Interface edits in a minibinder designed against AbiP

The starting design was a 76-residue minibinder of four helices, modelled against a largely helical surface of the abortive phage resistance protein AbiP from Erythrobacteraceae. All structures and effects described here came from calculations on the interface, and none was measured experimentally.

Target sequence, possibly a single domain of the protein: MVYFLRHRGAAGMMRSWEKTYEKYQNDLGHYFRFLYHLVRYVDRSATDEKHFYIQILRATLSESELILIAVNCCYGEGRDKFKKLVEDHALLHNLSEKAQREFDLGKMMGSGAFGA

Starting binder sequence: YEEDVRAFAEELRGEDPDDVADMVEFYAVLLELVEEMLPRWHSPSSPLKALGREYIRELLDQGEEEDAEDLIEAMQ

The predicted pose of the binder on its target:
């Protein structure tokens, strides 16, 4: 896995993601739309509680979900708007360094996504 | 999802074999990740949906009805 992702062009990875998204379009569409709105509303909130909700969200997301979020931000519809929110709130903080290396995420995501 | 992976490989016939192998392998990894995620998302006890419901409640308590409705719709 690590070797695979380090040596691949972004266009090829995007095609694999597009095929995945096509297969699960309804499920992934609802998932990422929900997640985007959740983070967006927390981000725009004037409440003192927004850091609490972001901390809980980070703790709630599984490693599989973190990887899929990152891939969507790198190759999918998340590139336009969701990527910035992910970076601003360090949403991928709990993603292991091994997974970050294996999916070559540092080249496609600002370091703020991982809480650097 | 072996059938899906095979169909993708067939779709890529004629392209550079090394690129095809890489794309097919990444697709298989992505399918596995999605299959791990979906049961959590669809579960009645989804932790993510539980968090969404808590935030919806907070929005309603603050009188932010339009924002709460948007989040409810996104949750489906």
């Amino acid at each position: 896995m690590v070797y695979f992702l380090r040596h691949r062009g972004a266009a090829g990875m995007m095609r694999s993601w597009e095929k995945t998204y096509e297969k699960y379009q309804n499920d992934l569409g609802h998932y990422f739309r929900f997640l985007y709105h959740l983070v967006r509303y927390v981000d725009r909130s004037a409440t003192d509680e927004k850091h609490f909700y972001i901390q809980i969200l980070r703790a709630t997301l599984s490693e599989s979900e973190l990887i899929l979020i990152a891939v969507n931000c790198c190759y999918g519809e998340g590139r336009d708007k969701f990527k910035k929110l992910v970076e601003d709130h360090a949403l991928l903080h709990n993603l292991s360094e091994k997974a970050q290396r294996e999916f070559d995420l540092g080249k496609m995501m600002g370091s703020g996504a991982f809480g650097a | 999802y072996e059938e899906d992976v095979r169909a993708f490989a067939e779709e890529l016939r004629g392209e550079d074999p090394d690129d095809v192998a890489d794309m097919v392998e990444f697709y298989a990894v992505l399918l596995e990740l999605v299959e791990e995620m979906l049961p959590r998302w669809h579960s009645p006890s989804s932790p993510l949906k539980a968090l969404g419901r808590e935030y919806i409640r907070e929005l309603l308590d603050q009188g932010e009805e339009e924002d709460a409705e948007d989040l409810i719709e996104a949750m489906q």

Binder helix 2 laid Phe26, Leu30, Leu33, Val34 and Met37 along a surface that included target Trp17, Tyr24, Leu68 and Val71. Binder Trp41, Leu48 and Leu71 gathered around target Phe34, while Leu51 and Tyr55 of binder helix 3 reached the area around target Tyr53. Acidic residues in and just after binder helix 1 paired with target Arg15, Lys19 and Lys23. Each round edited the running best, initially this design, and was compared with it.

Round 1 combined D22H, E25G, E35D and Q62M, and predicted affinity stayed about level. In binder helix 2, His22 still touched target Arg8 but formed no salt bridge, and the shorter Asp35 lost the hydrogen bond to target Tyr24. Binder Gly25 and Met62 made no lasting contact. A new salt bridge from binder Asp19 to target Arg8 may have offset the losses. The edits were not kept.

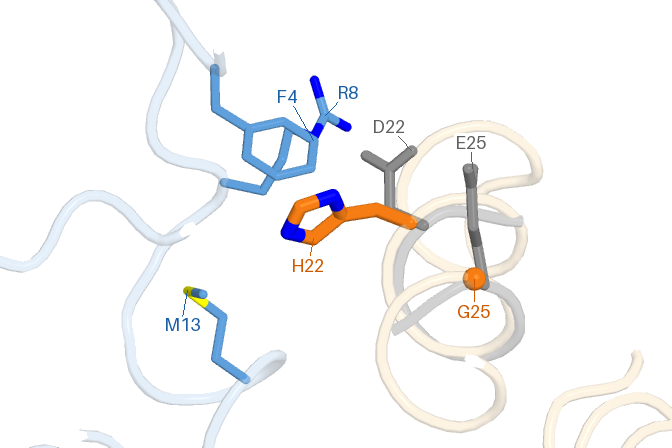
D22H and E25G near target Phe4, Arg8 and Met13, with old side chains in gray, new ones in orange and target residues in blue. These views use one predicted model apiece and draw its polar contacts as dashes; the text counts only contacts that most of the models share.

Round 2 made E54L in helix 3, with no appreciable change in the prediction. Leucine, like the glutamate before it, only grazed target Tyr53, so the added hydrophobic surface apparently found little to cover. The running best was unchanged.

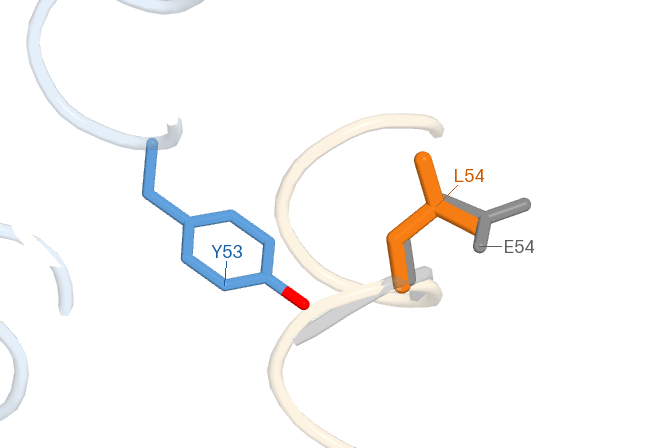
E54L beside target Tyr53.

In round 3, E36V, M37H, L48M and Y55F together came out about even and were set aside. Binder Val36 and Phe55 gave up hydrogen bonds to target Ser64 and the target Tyr41 backbone, respectively, although the ring at 55 kept its packing. Binder His37 retained the methionine's neighbors. Binder Met48 stayed on target Phe34 but exchanged target Tyr31 and Leu35 for Leu57, Thr60 and Leu61, suggesting that this site could accommodate another flexible hydrophobic side chain.

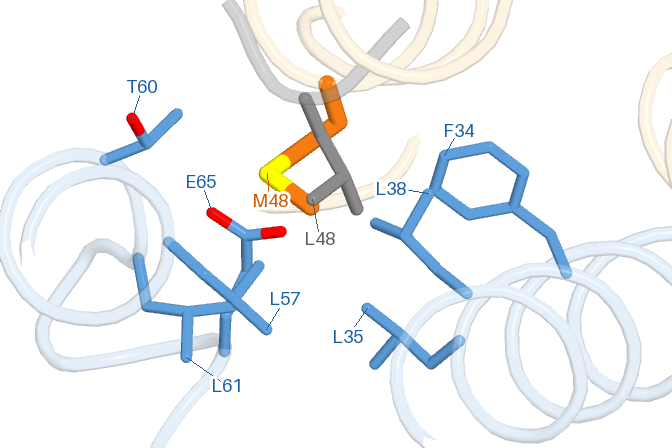
L48M among target Phe34, Leu35, Leu57, Thr60 and Leu61.

Round 4 introduced D4E, L12N, L51Q and Q76N, which the calculation neither favored nor disfavored. In binder helix 1, Glu4 preserved the salt bridge to target Lys23, and Asn12 gained a hydrogen bond to target Arg15. Binder Gln51 left target Tyr53 but still lay against target Ile56 and Leu57, while the binder's terminal Asn76 drew back from target His30. None was carried forward.

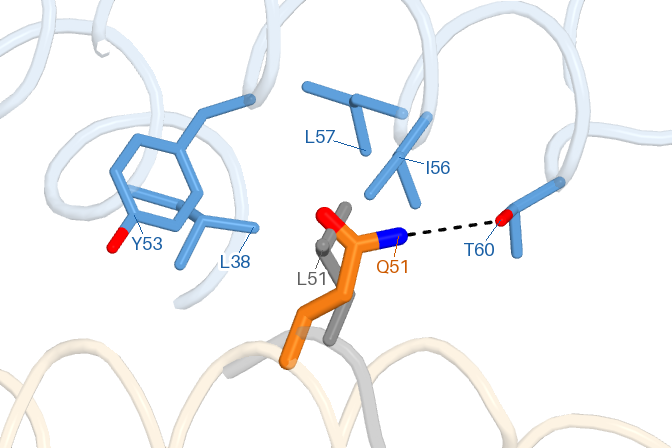
L51Q with target Tyr53, Ile56 and Leu57.

Round 5 tested E25M in helix 2, and predicted binding was much the same. The glutamate had only brushed target Phe4, whereas methionine rested against both Tyr3 and Phe4 in a target loop. This extra packing seemed to be worth little, and the edit was dropped.

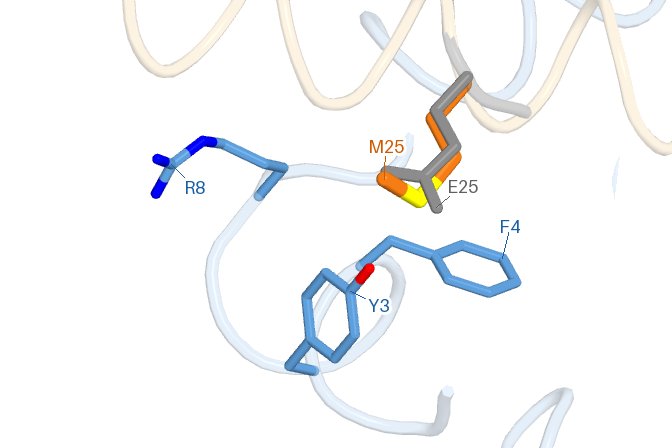
E25M near target Tyr3, Phe4 and Arg8.

In round 6, L33F in helix 2 gave neither a predicted gain nor a loss. Phenylalanine kept the leucine's contacts with target Ser64, Ile67 and Leu68 and also reached target Phe103. There appeared to be room for a ring but no need for one, and binder Leu33 remained.

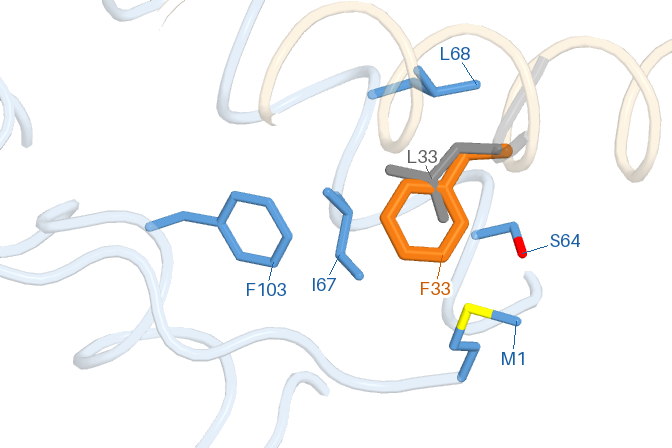
L33F with target Ser64, Ile67, Leu68 and Phe103.

Round 7 made W41F, late in helix 2, and came out ahead in the prediction. The smaller ring met the same target residues as tryptophan: His30, Tyr31 and Phe34. Nearby, binder Ala74 and Met75 gained backbone hydrogen bonds to target His30, and farther away binder Asp22 formed a salt bridge with target Arg6. Removing bulk may have let helix 4 settle better against the target while preserving aromatic packing. This design became the running best.

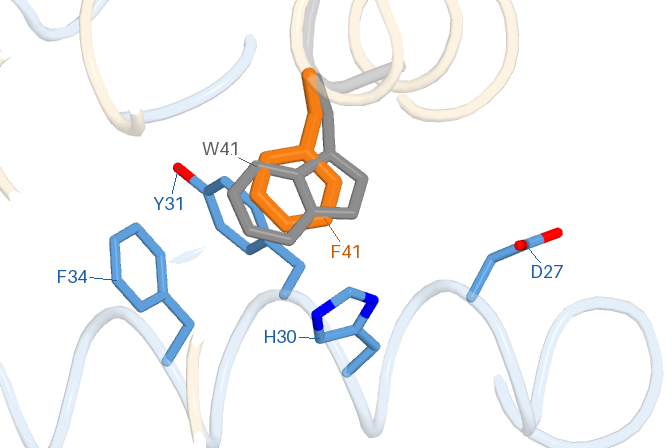
W41F against target His30, Tyr31 and Phe34.

Round 8 applied E15D in the loop after helix 1 and left predicted affinity essentially unchanged. The shorter acid still paired with target Arg15, although the bridge between binder Asp22 and target Arg6 disappeared. The edit was not retained.

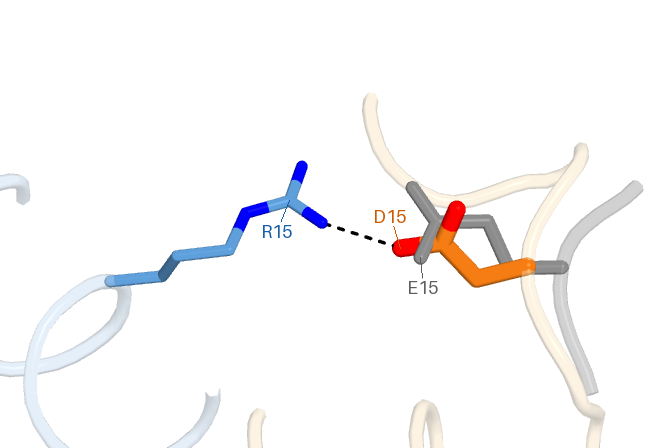
E15D beside target Arg15.

In round 9, Q62R in helix 3 was predicted to strengthen binding. Glutamine had made only marginal contact with target Thr47, and arginine made equally marginal contact with target Ser45, so the contacts did not explain the gain. Q62R joined W41F in the running best.

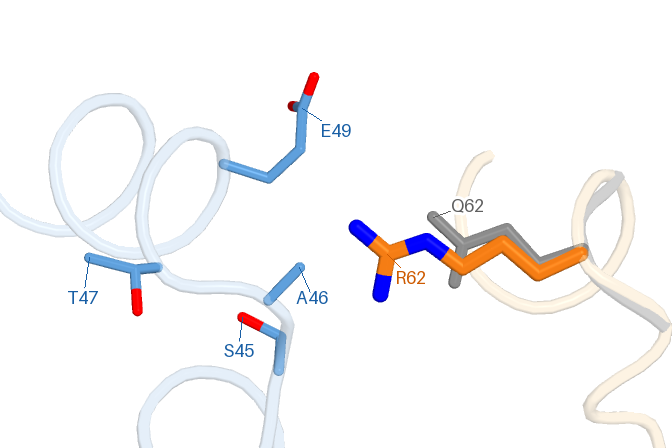
Q62R near target Ser45, Thr47 and Glu49.

Round 10 combined E15A, Y27V, L31V and M37R and produced a large predicted loss. The complex could not be modelled reliably, so the new contacts were unknown. Previously, binder Glu15 had paired with target Arg15, binder Tyr27 had covered target Lys19 and Thr20, and binder Leu31 had met target Lys23 and Tyr24. Binder Met37 had lain among target Tyr31, Glu65 and Leu68. Smaller side chains on helix 2, or a charge in a partly hydrophobic site, could have been responsible, but no edit was isolated. All were discarded.

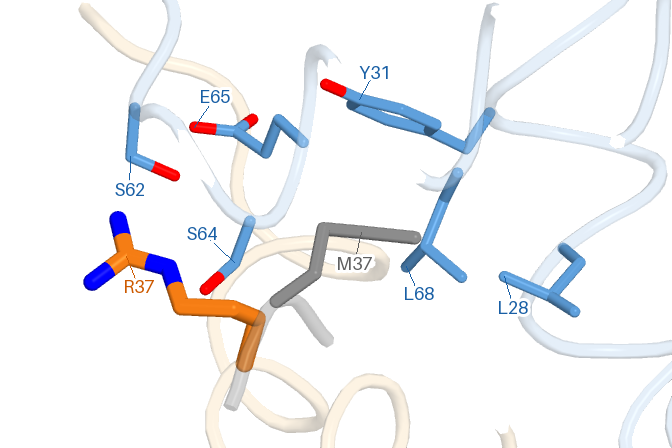
M37R with target Tyr31, Glu65 and Leu68.

Round 11 tested L51F in helix 3, which finished level with the running best in the calculation. Like leucine, the ring contacted target Leu38, Tyr53, Ile56 and Leu57. Binder Glu58 gained a hydrogen bond to target Tyr53, while binder Tyr55 lost its contact with target Leu38 and its hydrogen bond to the target Tyr41 backbone. These shifts may have cancelled out, and the running best stood.

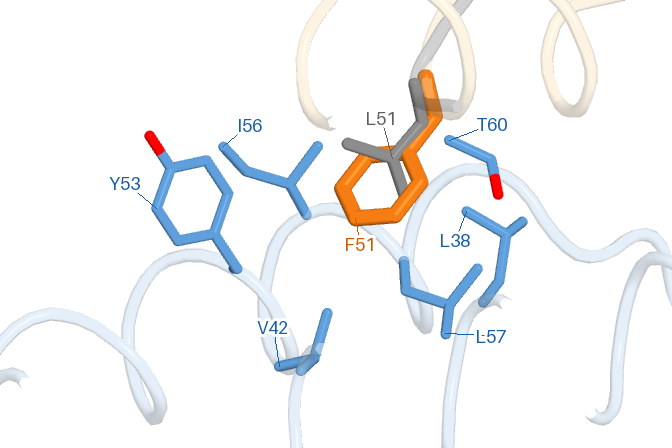
L51F among target Leu38, Tyr53, Ile56 and Leu57.

In round 12, Y27G, E32D, L48F and E58R were strongly disfavored by the calculation. Binder Gly27 lost the tyrosine's packing against target Lys19 and Thr20, and binder Asp32 no longer reached target Met1. Binder Phe48 kept target Phe34 but shifted from target Tyr31 and Leu35 toward Thr60, Leu61 and Glu65. Binder Arg58 replaced a like-charge approach to target Glu49 with a salt bridge. Any benefit from that pair was plausibly outweighed by a helix-destabilizing glycine or a poorly fitting ring, and the set was rejected.

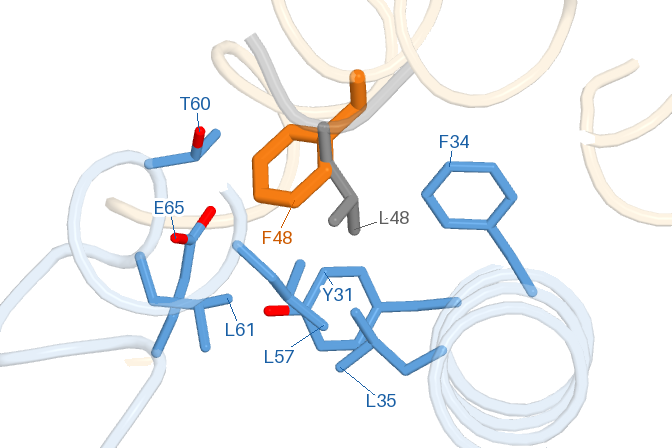
L48F with target Tyr31, Phe34, Leu35, Thr60, Leu61 and Glu65.

Round 13 made Y55A in helix 3, and predicted affinity was lower. Tyrosine had spanned target Leu38, Tyr41, Val42 and Tyr53 and hydrogen bonded to the target backbone, whereas alanine touched only target Tyr41. Because phenylalanine had been tolerated among the edits of round 3, the missing ring probably mattered more than the missing hydroxyl. Binder Tyr55 was kept.

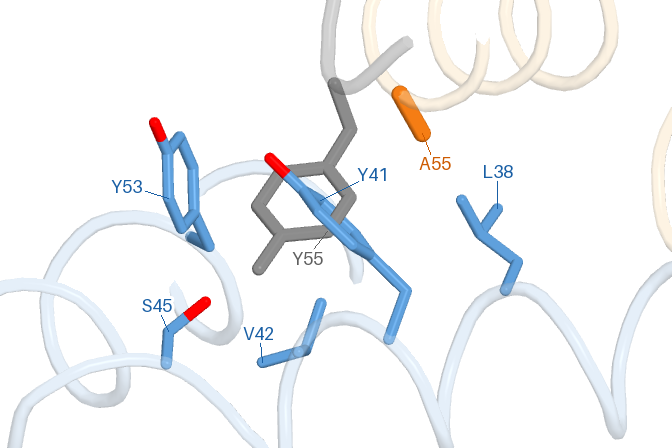
Y55A near target Leu38, Tyr41, Val42 and Tyr53.

Round 14 introduced L48S, early in helix 3, and came out far behind in the prediction. Leucine had nestled against target Tyr31, Phe34 and Leu35, of which serine reached only Phe34. Binder Met37 and Phe41 also lost contact with target Tyr31 and His30, respectively. A small polar residue probably left this hydrophobic site underfilled, and the edit was discarded.

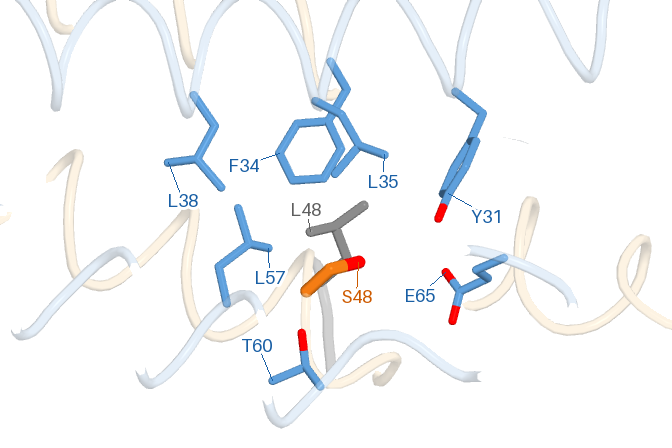
L48S with target Tyr31, Phe34 and Leu35.

In round 15, L48D was predicted to weaken binding greatly. Of the leucine's partners, aspartate likewise kept only target Phe34, and it brought a negative charge close to target Glu65. Repulsion and the cost of stripping water from a carboxylate likely compounded the lost packing. Binder Leu48 stayed.

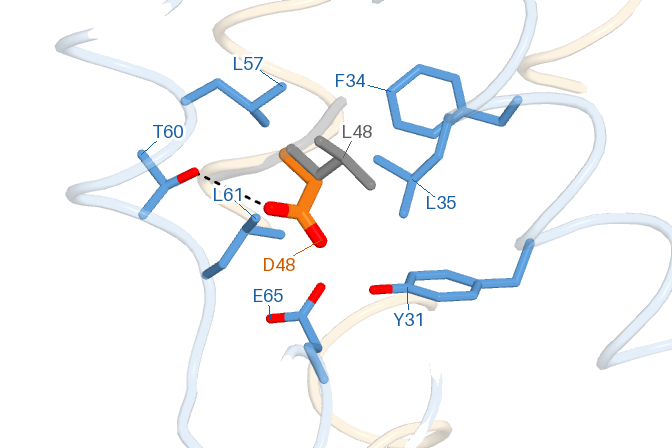
L48D near target Tyr31, Phe34, Leu35 and Glu65.

Round 16 combined E36D, L51F, Y55L and E58P, and predicted affinity was much lower. Binder Asp36 preserved the hydrogen bond to target Ser64, and binder Phe51 added target Val42 to its neighbors. Binder Leu55, however, retained only target Tyr53, which binder Pro58 scarcely reached. Since L51F alone had been neutral, likelier causes were the loss of the ring at 55 and a proline within helix 3, where it could not donate a backbone hydrogen bond. The edits were not adopted.

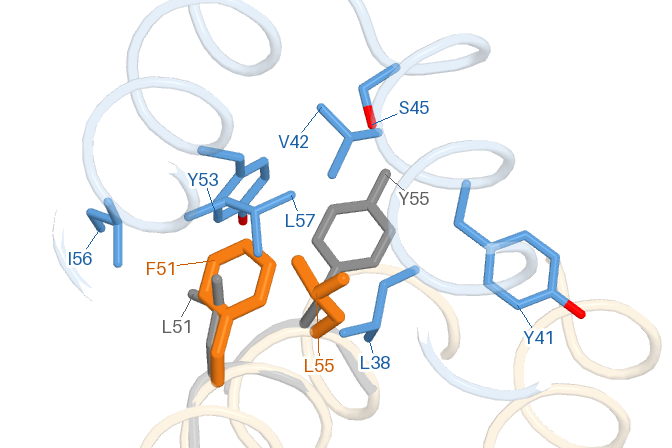
L51F and Y55L among target Leu38, Tyr41, Val42, Tyr53 and Ile56.

Round 17 tested E15Y, which made little difference to the prediction. The binder loop exchanged its salt bridge to target Arg15 for a hydrogen bond, and binder Glu11 took up a salt bridge with that arginine, perhaps compensating. The running best kept Glu15.

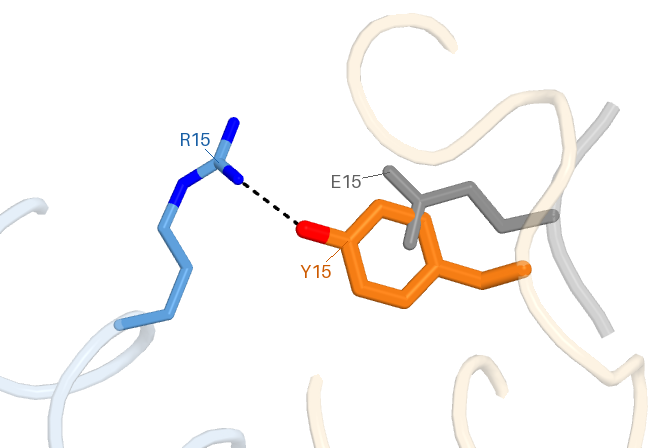
E15Y next to target Arg15.

Round 18 brought together F26A, M37L, L51F and E54M and yielded a predicted gain. Binder Met54 lay against target Tyr53 and Ile56, where glutamate had hardly made contact, and binder Leu37 and Phe51 kept their predecessors' partners. Binder Ala26 gave up the ring's packing against target Leu5, Met13, Ser16, Val71 and Phe103, although binder Glu25 now met target Leu5. L51F and a different hydrophobic edit, E54L, had each been neutral alone. Binder Phe51 and Met54 may have covered the hydrophobic patch better together, but the gain could not be assigned to any one edit. All four were kept.

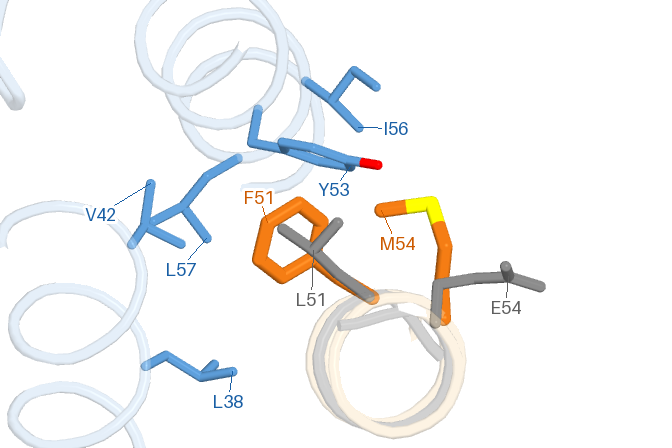
L51F and E54M with target Leu38, Tyr53, Ile56 and Leu57.

The best design overall thus carried F26A, M37L, W41F, L51F, E54M and Q62R. It came out far ahead of the starting design in the prediction, and its interface was modelled with confidence.

Final binder sequence: YEEDVRAFAEELRGEDPDDVADMVEAYAVLLELVEELLPRFHSPSSPLKAFGRMYIRELLDRGEEEDAEDLIEAMQ

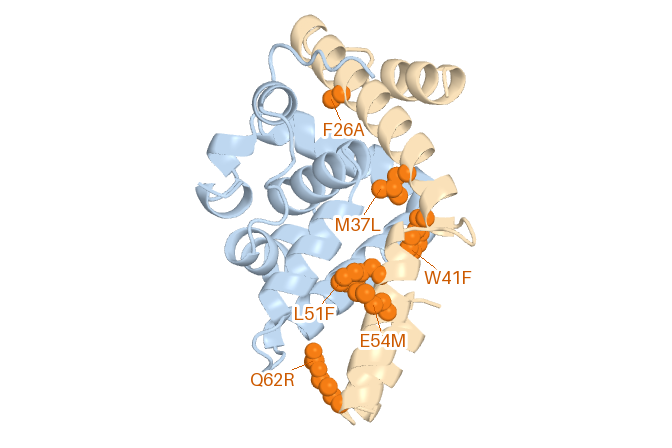
The whole final complex, with the target in pale blue, the binder in pale orange and side chains that differ from the start as orange spheres.

Taken together, the predictions favored a binder with well-fitted hydrophobic side chains over the target surface running from Tyr31 and Phe34 to Tyr41 and Tyr53. The clearest preferences were for leucine at binder position 48, with methionine apparently tolerated, an aromatic ring at 55, and phenylalanine over tryptophan at 41. Arginine at 62 was favored for reasons the contacts left open, and binder Ala26, Leu37, Phe51 and Met54 were favored as a set. Binder Leu30, Val34 and Leu71 were packed against the target in both the starting and final designs, but were never varied.

The calculation disfavored a small polar or acidic residue at binder position 48 and alanine at 55. Shrinking binder Tyr27, placing arginine at 37, phenylalanine at 48 or leucine at 55, and putting glycine at 27 or proline at 58 all accompanied large predicted losses, though only alongside other edits. Exchanging peripheral polar contacts, or adding packing at binder positions 25 and 33, left predicted affinity about where it was.